Researcher: The target is a HIT family protein: MVNYMCIFCEGISENQKLLETQYFYVVYDIDPIQYGHLLIISNNHFEDIRDLEEDVCLELFKIEKYLISILEDVFKVDGVTIVRNNGNIMDEGLHFHQHMIPRYERDGFWDNVKTSGRKIDTRSLKNKIQEYKKVMK

The starting design is an 87-residue minibinder: SLKYQLAKLDMIISKAEQRVADNPEKISEEVKQELAEIRQMLESIQADFDAMDPKSEAAQRAIFLKIRDLIEILAFTTQAILQQAAQ

Backbone model:
């Protein structure tokens, strides 16, 4: 599905695409946290990881490995943090995308995270997670 | 919406402008000039958006394509600013 007013469907020029595969393309983030901050963006308008078929997910993982290898082996970053917003916290006017953020020792990435005080009942969460074998049969 | 996208671009450009202002000797004149041109592009797009018939799909599409052109240039400029500021 294509959304004509979605930036990731129609608002990214071919010149920006560093890589394009069957299901994804790769660009620089326009609001980078660190130099080399990339996005892996789905070609089609999916909004959530749960919408992707298994072959699409497999290609995503292959691209992740490839980009990590380039960043670590060629550009000598200390690692790569991968972040994806799923659900209503994803910005409006976008679709499925994954951040690939170069990391360096003691770069402070996690030190400046601020959160609200809203909480989840962790015992209930544990119990629901442990239903996995029952649900996934 | 186009209005939301323009507001977000303004916020991203403002952040880049602040980073240049915080690191004036580190940022090249070429990159400063590119950012100034990007700001002018956004202002022009905003003016077109404010003046357009909000019901015209053709006008909305024309604005969207200008946003695409801005995003292309912005993507390279913001990476350059981060790299130079970190030196």
């Amino acid at each position: 599905m294509v959304n004509y007013m979605c930036i990731f469907c129609e608002g990214i020029s071919e010149n920006q695409k560093l890589l394009e595969t069957q299901y994804f393309y790769v660009v620089y983030d326009i609001d980078p946290i660190q130099y080399g901050h990339l996005l892996i963006i789905s070609n089609n308008h999916f909004e959530d990881i749960r919408d992707l078929e298994e072959d699409v997910c497999l290609e995503l993982f292959k691209i992740e490995k490839y980009l990590i290898s380039i960043l670590e082996d060629v550009f000598k970053v200390d690692g790569v943090t991968i972040v994806r917003n799923n659900g209503n916290i994803m910005d409006e006017g976008l679709h499925f995308h994954q951040h690939m953020i170069p990391r360096y020792e003691r770069d402070g990435f996690w030190d400046n995270v601020k959160t609200s005080g809203r909480k989840i009942d962790t015992r209930s969460l544990k119990n629901k997670i442990q239903e996995y074998k029952k649900v996934m049969k | 919406s186009l209005k939301y996208q323009l507001a977000k671009l303004d916020m991203i450009i403002s952040k880049a402008e602040q980073r240049v202002a915080d690191n004036p000797e580190k940022i090249s004149e070429e990159v400063k000039q590119e950012l100034a041109e990007i700001r002018q592009m956004l202002e022009s797009i905003q003016a077109d958006f404010d003046a357009m018939d909000p019901k015209s799909e053709a006008a909305q599409r024309a604005i969207f394509l200008k946003i695409r052109d801005l995003i292309e240039i912005l993507a390279f400029t913001t990476q350059a600013i981060l790299q130079q500021a970190a030196q």

How does it sit?

Modeller: Every structure and outcome here comes from computer prediction, with no laboratory measurement. On binder helix 1, Lys8 and Lys15 form salt bridges with target Asp91 and Asp31, respectively. Helix 3 runs from Phe64, lying against target Met5 and its neighbours, through Glu72, hydrogen-bonded to target Ser13 and Asn15, to Gln79, Leu82 and Gln83 along the target loop around Pro32.

Researcher: Take that as the reference, our best design so far. Assume Arg68→Asn is introduced. Is binding predicted to drop?

Modeller: No, it's predicted to stay level. Asparagine touches target Gly11 as arginine does, so the positive charge seems dispensable.

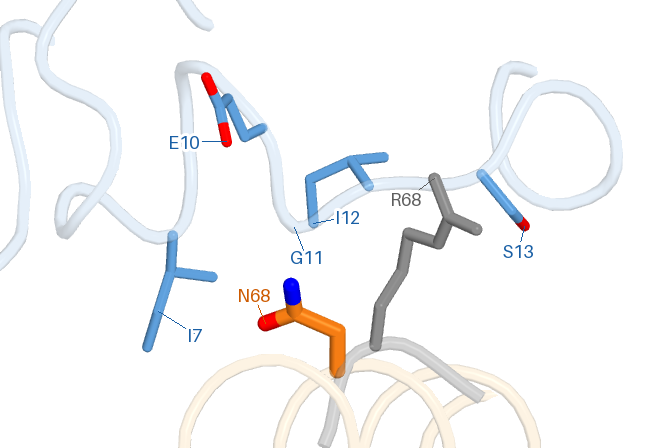
Arg68→Asn near target Glu10 and Gly11, with the old side chain gray, the new one orange and target residues blue. These views use one predicted model apiece and draw its polar contacts as dashes; a bond that most other predictions lack is treated as absent in the text.

Researcher: If Ile71→Gln/Gln83→Asn were the only differences, would binding remain the same?

Modeller: Yes, about the same is predicted. Gln71 trades contact with target Ile7 for target Ile30 and a hydrogen bond to the target's Gly11 backbone. Asn83 still reaches target Tyr35.

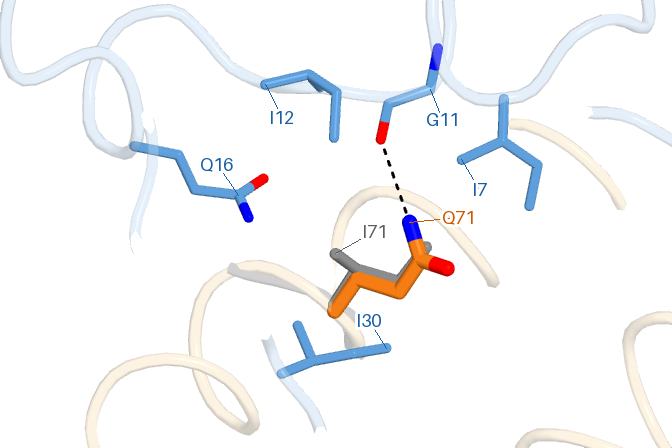
Ile71→Gln near target Ile7, Gly11 and Ile30.

Researcher: Is binding gained or reduced with Ile71→Phe/Glu72→Leu?

Modeller: Greatly reduced, in the prediction. Phe71 adds contact with target Ile30, but leucine cannot hydrogen-bond to target Ser13 and Asn15. Either those missing bonds or the ring's bulk could be responsible.

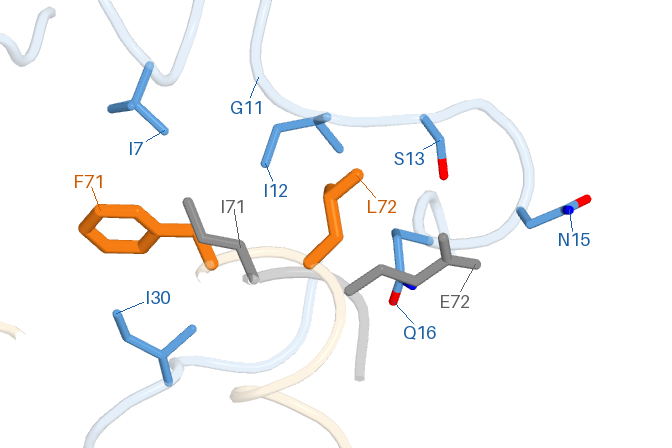
Ile71→Phe/Glu72→Leu near target Ser13, Asn15 and Ile30.

Researcher: Is Tyr4→Arg enhancing, neutral or detrimental for affinity?

Modeller: Neutral, as modelled. Arginine keeps the contact with target Glu92 and adds a salt bridge, perhaps worth little because water competes for both charges.

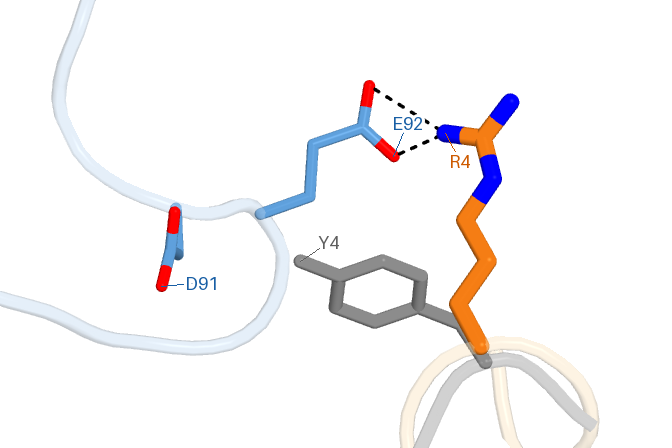
Tyr4→Arg beside target Asp91 and Glu92.

Researcher: Does the Arg61→Gln/Phe64→Tyr/Glu72→Gln variant lose affinity?

Modeller: Yes, a loss is predicted. Gln61 gives up the salt bridge to target Glu10 and the hydrogen bond to the target's Tyr4 backbone. Tyr64 adds bonds to the target backbone and Gln72 keeps glutamate's partners, so position 61 is a plausible, though unisolated, cause.

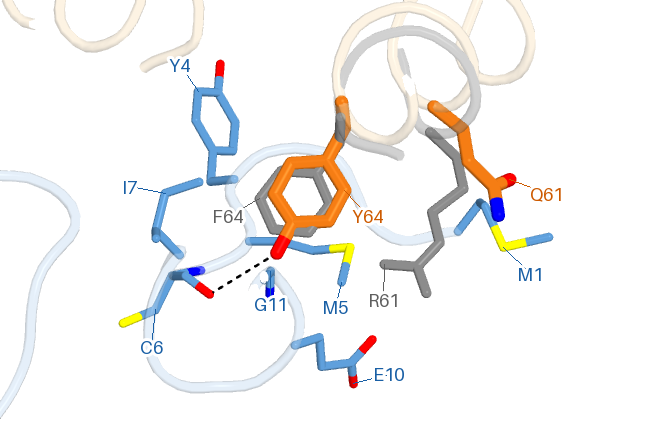
Arg61→Gln/Phe64→Tyr near target Tyr4, Cys6, Glu10 and Gly11.

Researcher: Suppose Phe64→Gln is introduced. Is binding predicted to drop?

Modeller: No, it's predicted to hold. The ring's broad packing, from target Met5 to Gly11, gives way to a hydrogen bond with the target's Tyr4 backbone. An aromatic side chain appears optional here.

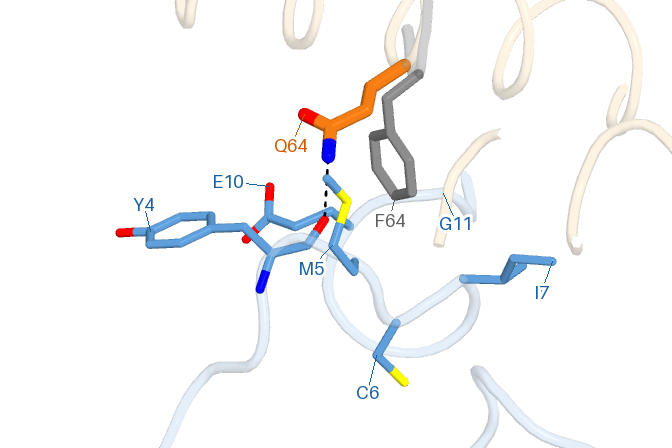
Phe64→Gln near target Tyr4, Met5 and Ile7.

Researcher: With only Leu2→Phe/Ile12→Arg, would binding remain the same?

Modeller: No, it's expected to fall sharply. Both positions keep their partners, but binder Tyr4 loses target Glu92 and binder Thr78 loses target Ile30. A long, charged arginine against that isoleucine may shift the binder, although Phe2 could contribute.

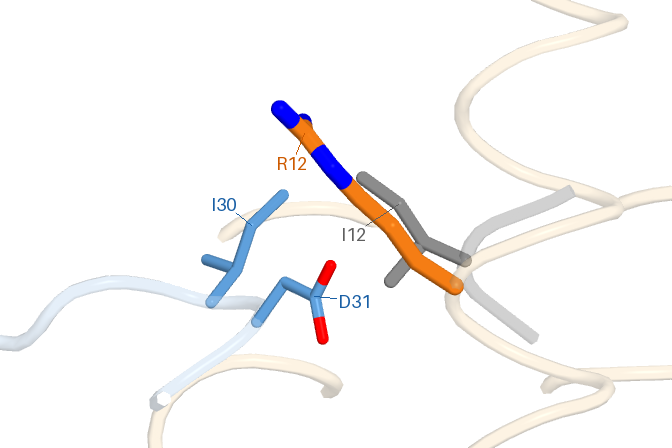
Ile12→Arg beside target Ile30 and Asp31.

Researcher: Is binding gained or reduced with Gln83→Tyr?

Modeller: Gained, by prediction. Both side chains rest on target Tyr35 from late in helix 3, and an aromatic ring probably offers it a better packing surface. This becomes the reference.

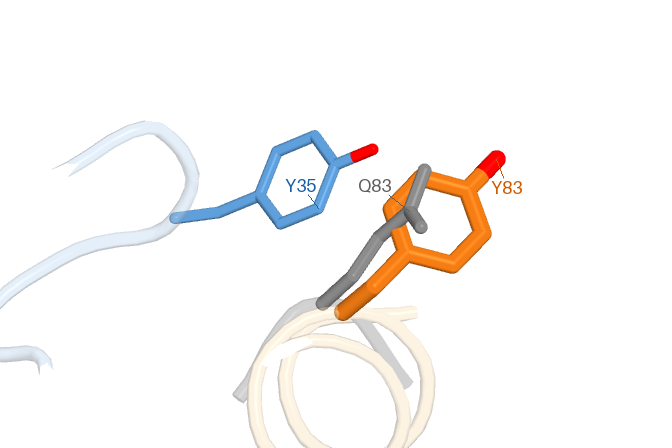
Gln83→Tyr beside target Tyr35.

Researcher: How would you classify Lys15→Tyr/Ile71→Phe: enhancing, neutral or detrimental?

Modeller: Strongly detrimental to predicted affinity. Tyr15 only grazes target Asp31, losing the salt bridge. Phe71 adds target Ile12, while binder Thr78 and Gln79 slip off target Pro32. Both trials containing Phe71 fare badly, but neither isolates it.

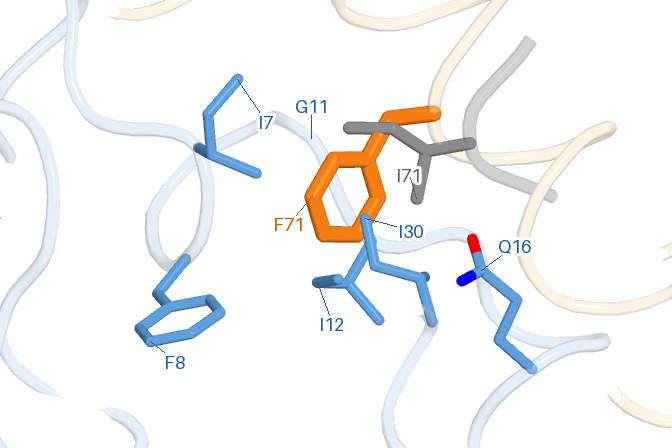
Ile71→Phe among target Ile7, Ile12 and Ile30.

Researcher: Does Tyr4→Ala/Arg68→Phe/Gln79→Val cost affinity?

Modeller: Yes, the computed loss is large. Ala4 cannot reach target Asp91 and Glu92, and Val79 lacks the amide that, in the reference, bonds to the target backbone at Asp29, Gly36 and His37. Phe68 adds contact with target Glu10. The lost hydrogen bonds may explain much of the drop.

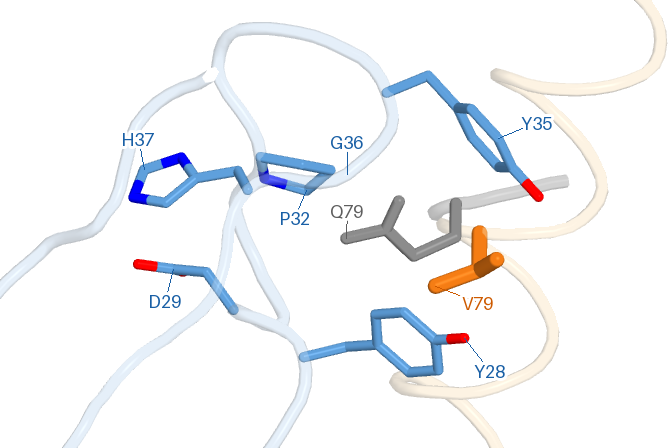
Gln79→Val near target Tyr28, Asp29, Gly36 and His37.

Researcher: Assume Leu82→Met is introduced. Is binding predicted to drop?

Modeller: No, it's predicted to stay level. Methionine keeps target Pro32, Gln34 and Tyr35 and also reaches target Ile33, without evident benefit.

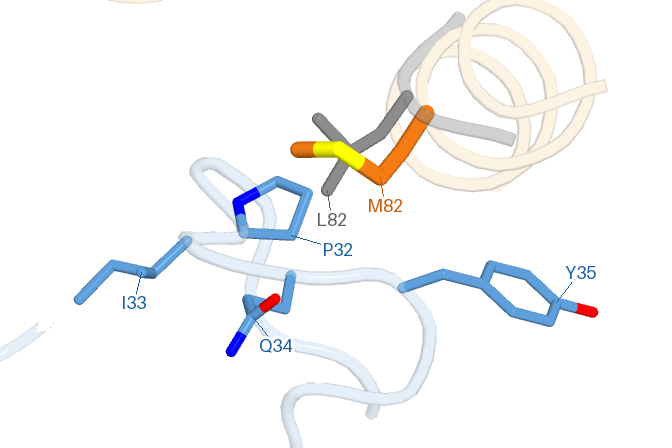
Leu82→Met against target Pro32 through Tyr35.

Researcher: If Thr78→Ala/Leu82→Val were the only differences from the reference, would binding remain the same?

Modeller: No, it's predicted to increase. Ala78 loses its packing and backbone hydrogen bond with target Ile30 but still touches target Pro32. Val82 keeps leucine's partners, and binder Arg19 gains a bond to the target's Pro32 backbone. Smaller side chains may let this loop settle more comfortably. Both substitutions carry forward.

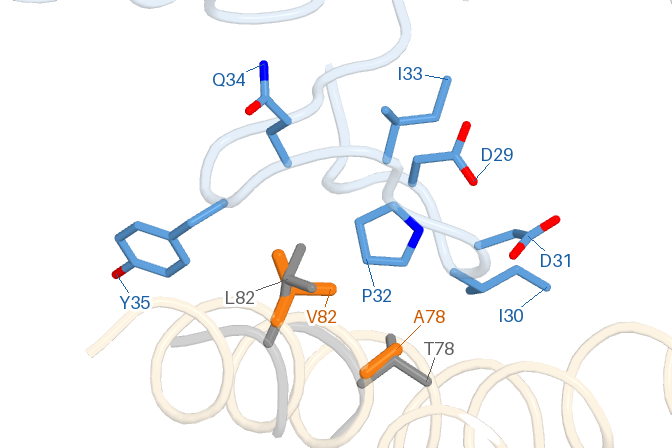
Thr78→Ala/Leu82→Val near target Ile30, Pro32 and Tyr35.

Researcher: Is binding gained or reduced with Lys3→Arg/Lys8→Arg?

Modeller: Neither; predicted binding is about unchanged. Position 3 has no lasting target contact either way. Arg8 loses the salt bridge and merely brushes target Asp91 and Leu94, while binder Gln5 switches its hydrogen bond from the target's Met5 backbone to that of Glu92.

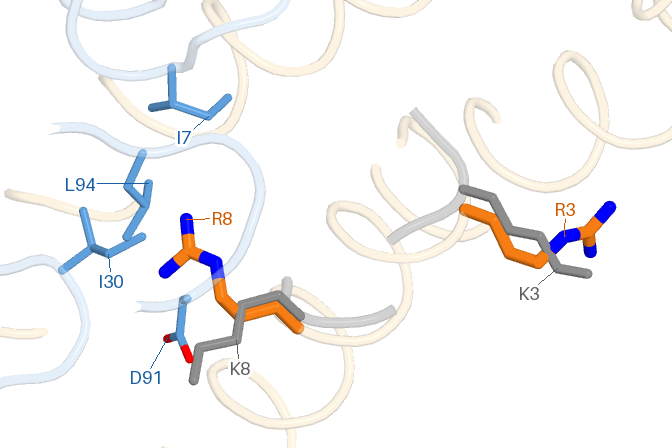
Lys3→Arg/Lys8→Arg with target Asp91 and Leu94.

Researcher: Is Tyr4→His/Glu72→His/Gln79→Val enhancing, neutral or detrimental?

Modeller: Highly detrimental, as modelled. His4 hardly reaches target Asp91, His72 loses the bonds to target Ser13 and Asn15, and Val79 again retains only target Tyr28. Several polar attachments disappear together, so their costs can't be separated.

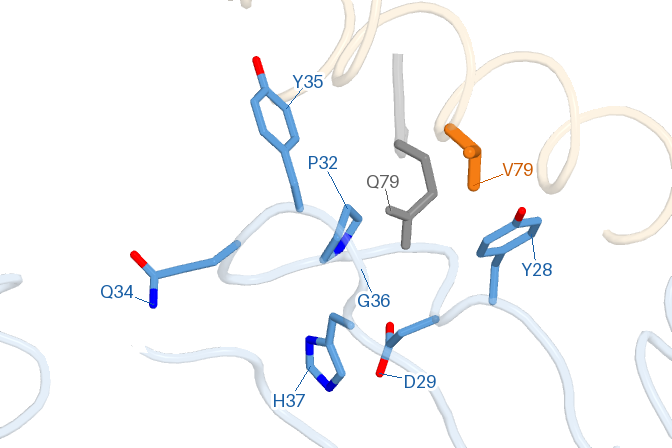
Gln79→Val near target Tyr28, Pro32 and Tyr35.

Researcher: Does the Gln5→Ile/Arg19→Thr variant lose affinity?

Modeller: No, predicted affinity is preserved. Ile5 still lies against target Ile7, while the pair gives up bonds to the target backbone at Met5 and Pro32. That suggests Arg19's bond is not the main source of the earlier gain.

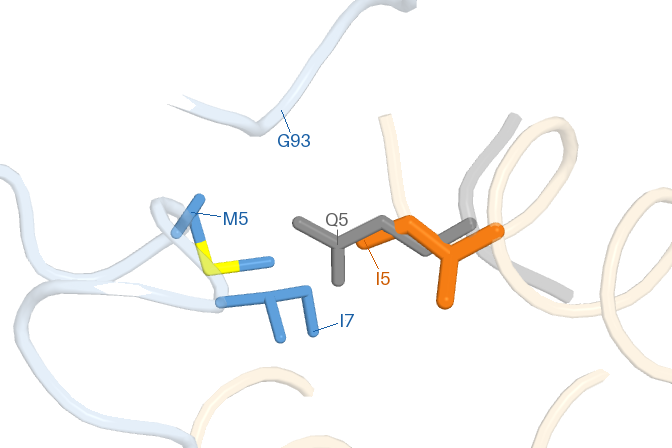
Gln5→Ile near target Met5 and Ile7.

Researcher: Suppose Leu2→Tyr/Lys8→Asn is introduced. Is binding predicted to drop?

Modeller: Yes, it's predicted to drop. Tyr2 stays on target Met5, but short, neutral Asn8 loses target Asp91. Arg8 loses that bridge harmlessly in the earlier trial, so removing the charge altogether, or enlarging position 2, may matter more.

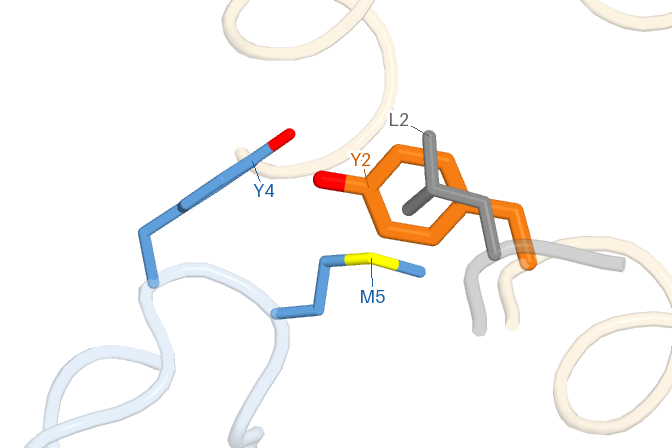
Leu2→Tyr beside target Tyr4 and Met5.

Researcher: With only Arg19→Ile/Ala78→Glu, would binding remain the same?

Modeller: No, a steep decrease is predicted. Ile19 loses the bond to target Pro32, a loss tolerated with threonine. Suspicion therefore falls on Glu78, which contacts target Ile30 instead of Pro32 and brings bulk and negative charge to a target loop containing Asp29 and Asp31.

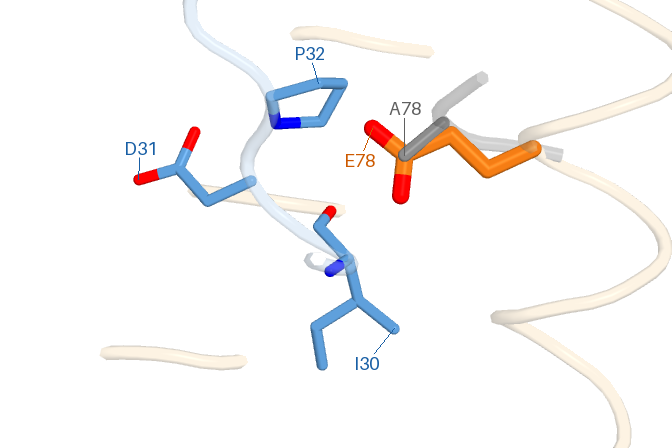
Ala78→Glu near target Ile30, Asp31 and Pro32.

Researcher: Is binding gained or reduced with Lys8→Arg/Met11→Arg/Arg68→Lys?

Modeller: Gained, according to the prediction. Where Arg68 touches only target Gly11, Lys68 also meets target Glu10 and Ser13 and bonds to the former's backbone. Arg8 this time keeps the bridge to target Asp91 and leans on target Leu94. Position 11 makes no stable target contact. Lys68 is a plausible contributor, but no trial isolates it. All three join the reference.

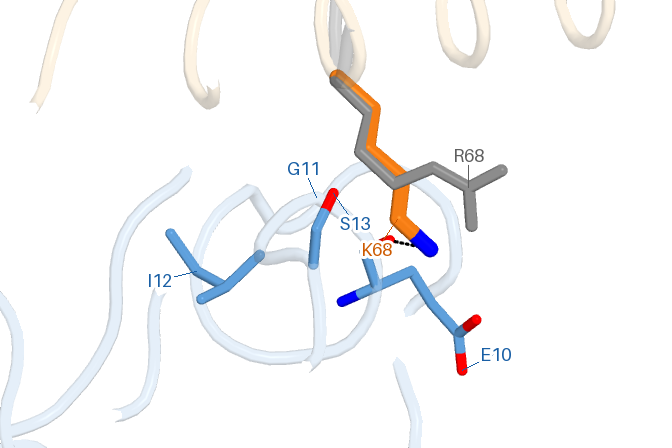
Arg68→Lys near target Glu10, Gly11 and Ser13.

Researcher: How would you classify Ser1→Leu/Glu72→Trp/Val82→Ile?

Modeller: Detrimental to predicted affinity. At the binder's tip, Leu1 swaps a backbone hydrogen bond to target Glu92 for packing, and Ile82 adds target Ile33. Trp72 covers target Ser13 and Asn15 without bonding to them. Extra nonpolar contact seemingly fails to replace the hydrogen bonds.

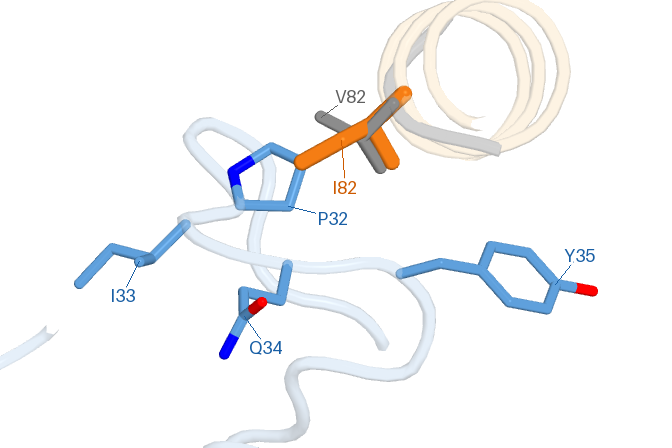
Val82→Ile against target Pro32 through Tyr35.

Researcher: Which design is best overall?

Modeller: The one carrying Lys8→Arg/Met11→Arg/Arg68→Lys/Thr78→Ala/Leu82→Val/Gln83→Tyr. Its predicted binding is far better than the starting design's, and its interface is modelled with confidence.

Its sequence is: SLKYQLARLDRIISKAEQRVADNPEKISEEVKQELAEIRQMLESIQADFDAMDPKSEAAQRAIFLKIKDLIEILAFTAQAIVYQAAQ

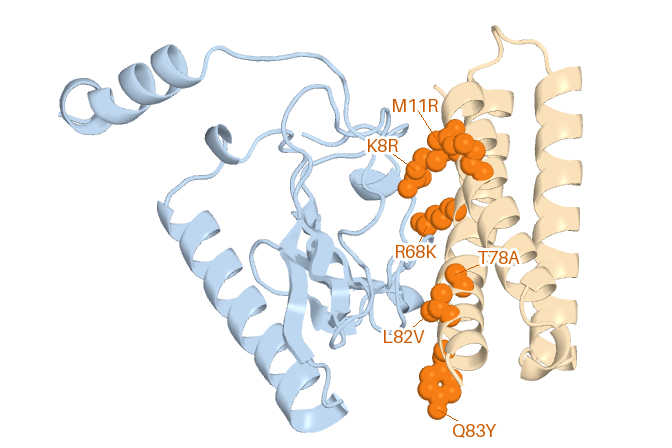
The whole final complex, with the target pale blue, the binder pale orange and side chains that differ from the start as orange spheres.

Researcher: What does this target want from a binder?

Modeller: Along the target loop from Ile30 to Tyr35, the predictions favor tyrosine at binder position 83, the only gain traced to a single substitution, and the compact pair Ala78 and Val82. They also favor keeping binder Glu72 bonded to target Ser13 and Asn15, and binder Gln79 bonded to the target backbone. Positive side chains at 8 and 15 suit target Asp91 and Asp31, binder Ile12 suits target Ile30, and Lys68 suits the target's Glu10 backbone. These preferences are inferred from combined substitutions.

Binder positions 4 and 64 tolerate arginine and glutamine, respectively, and extra contact at 82 brings no benefit by itself. With the same caution about combinations, the predictions favor avoiding glutamate at 78, valine at 79, arginine at 12, aromatic rings at 2, 15 and 71, and any side chain at 72 that gives up its hydrogen bonds.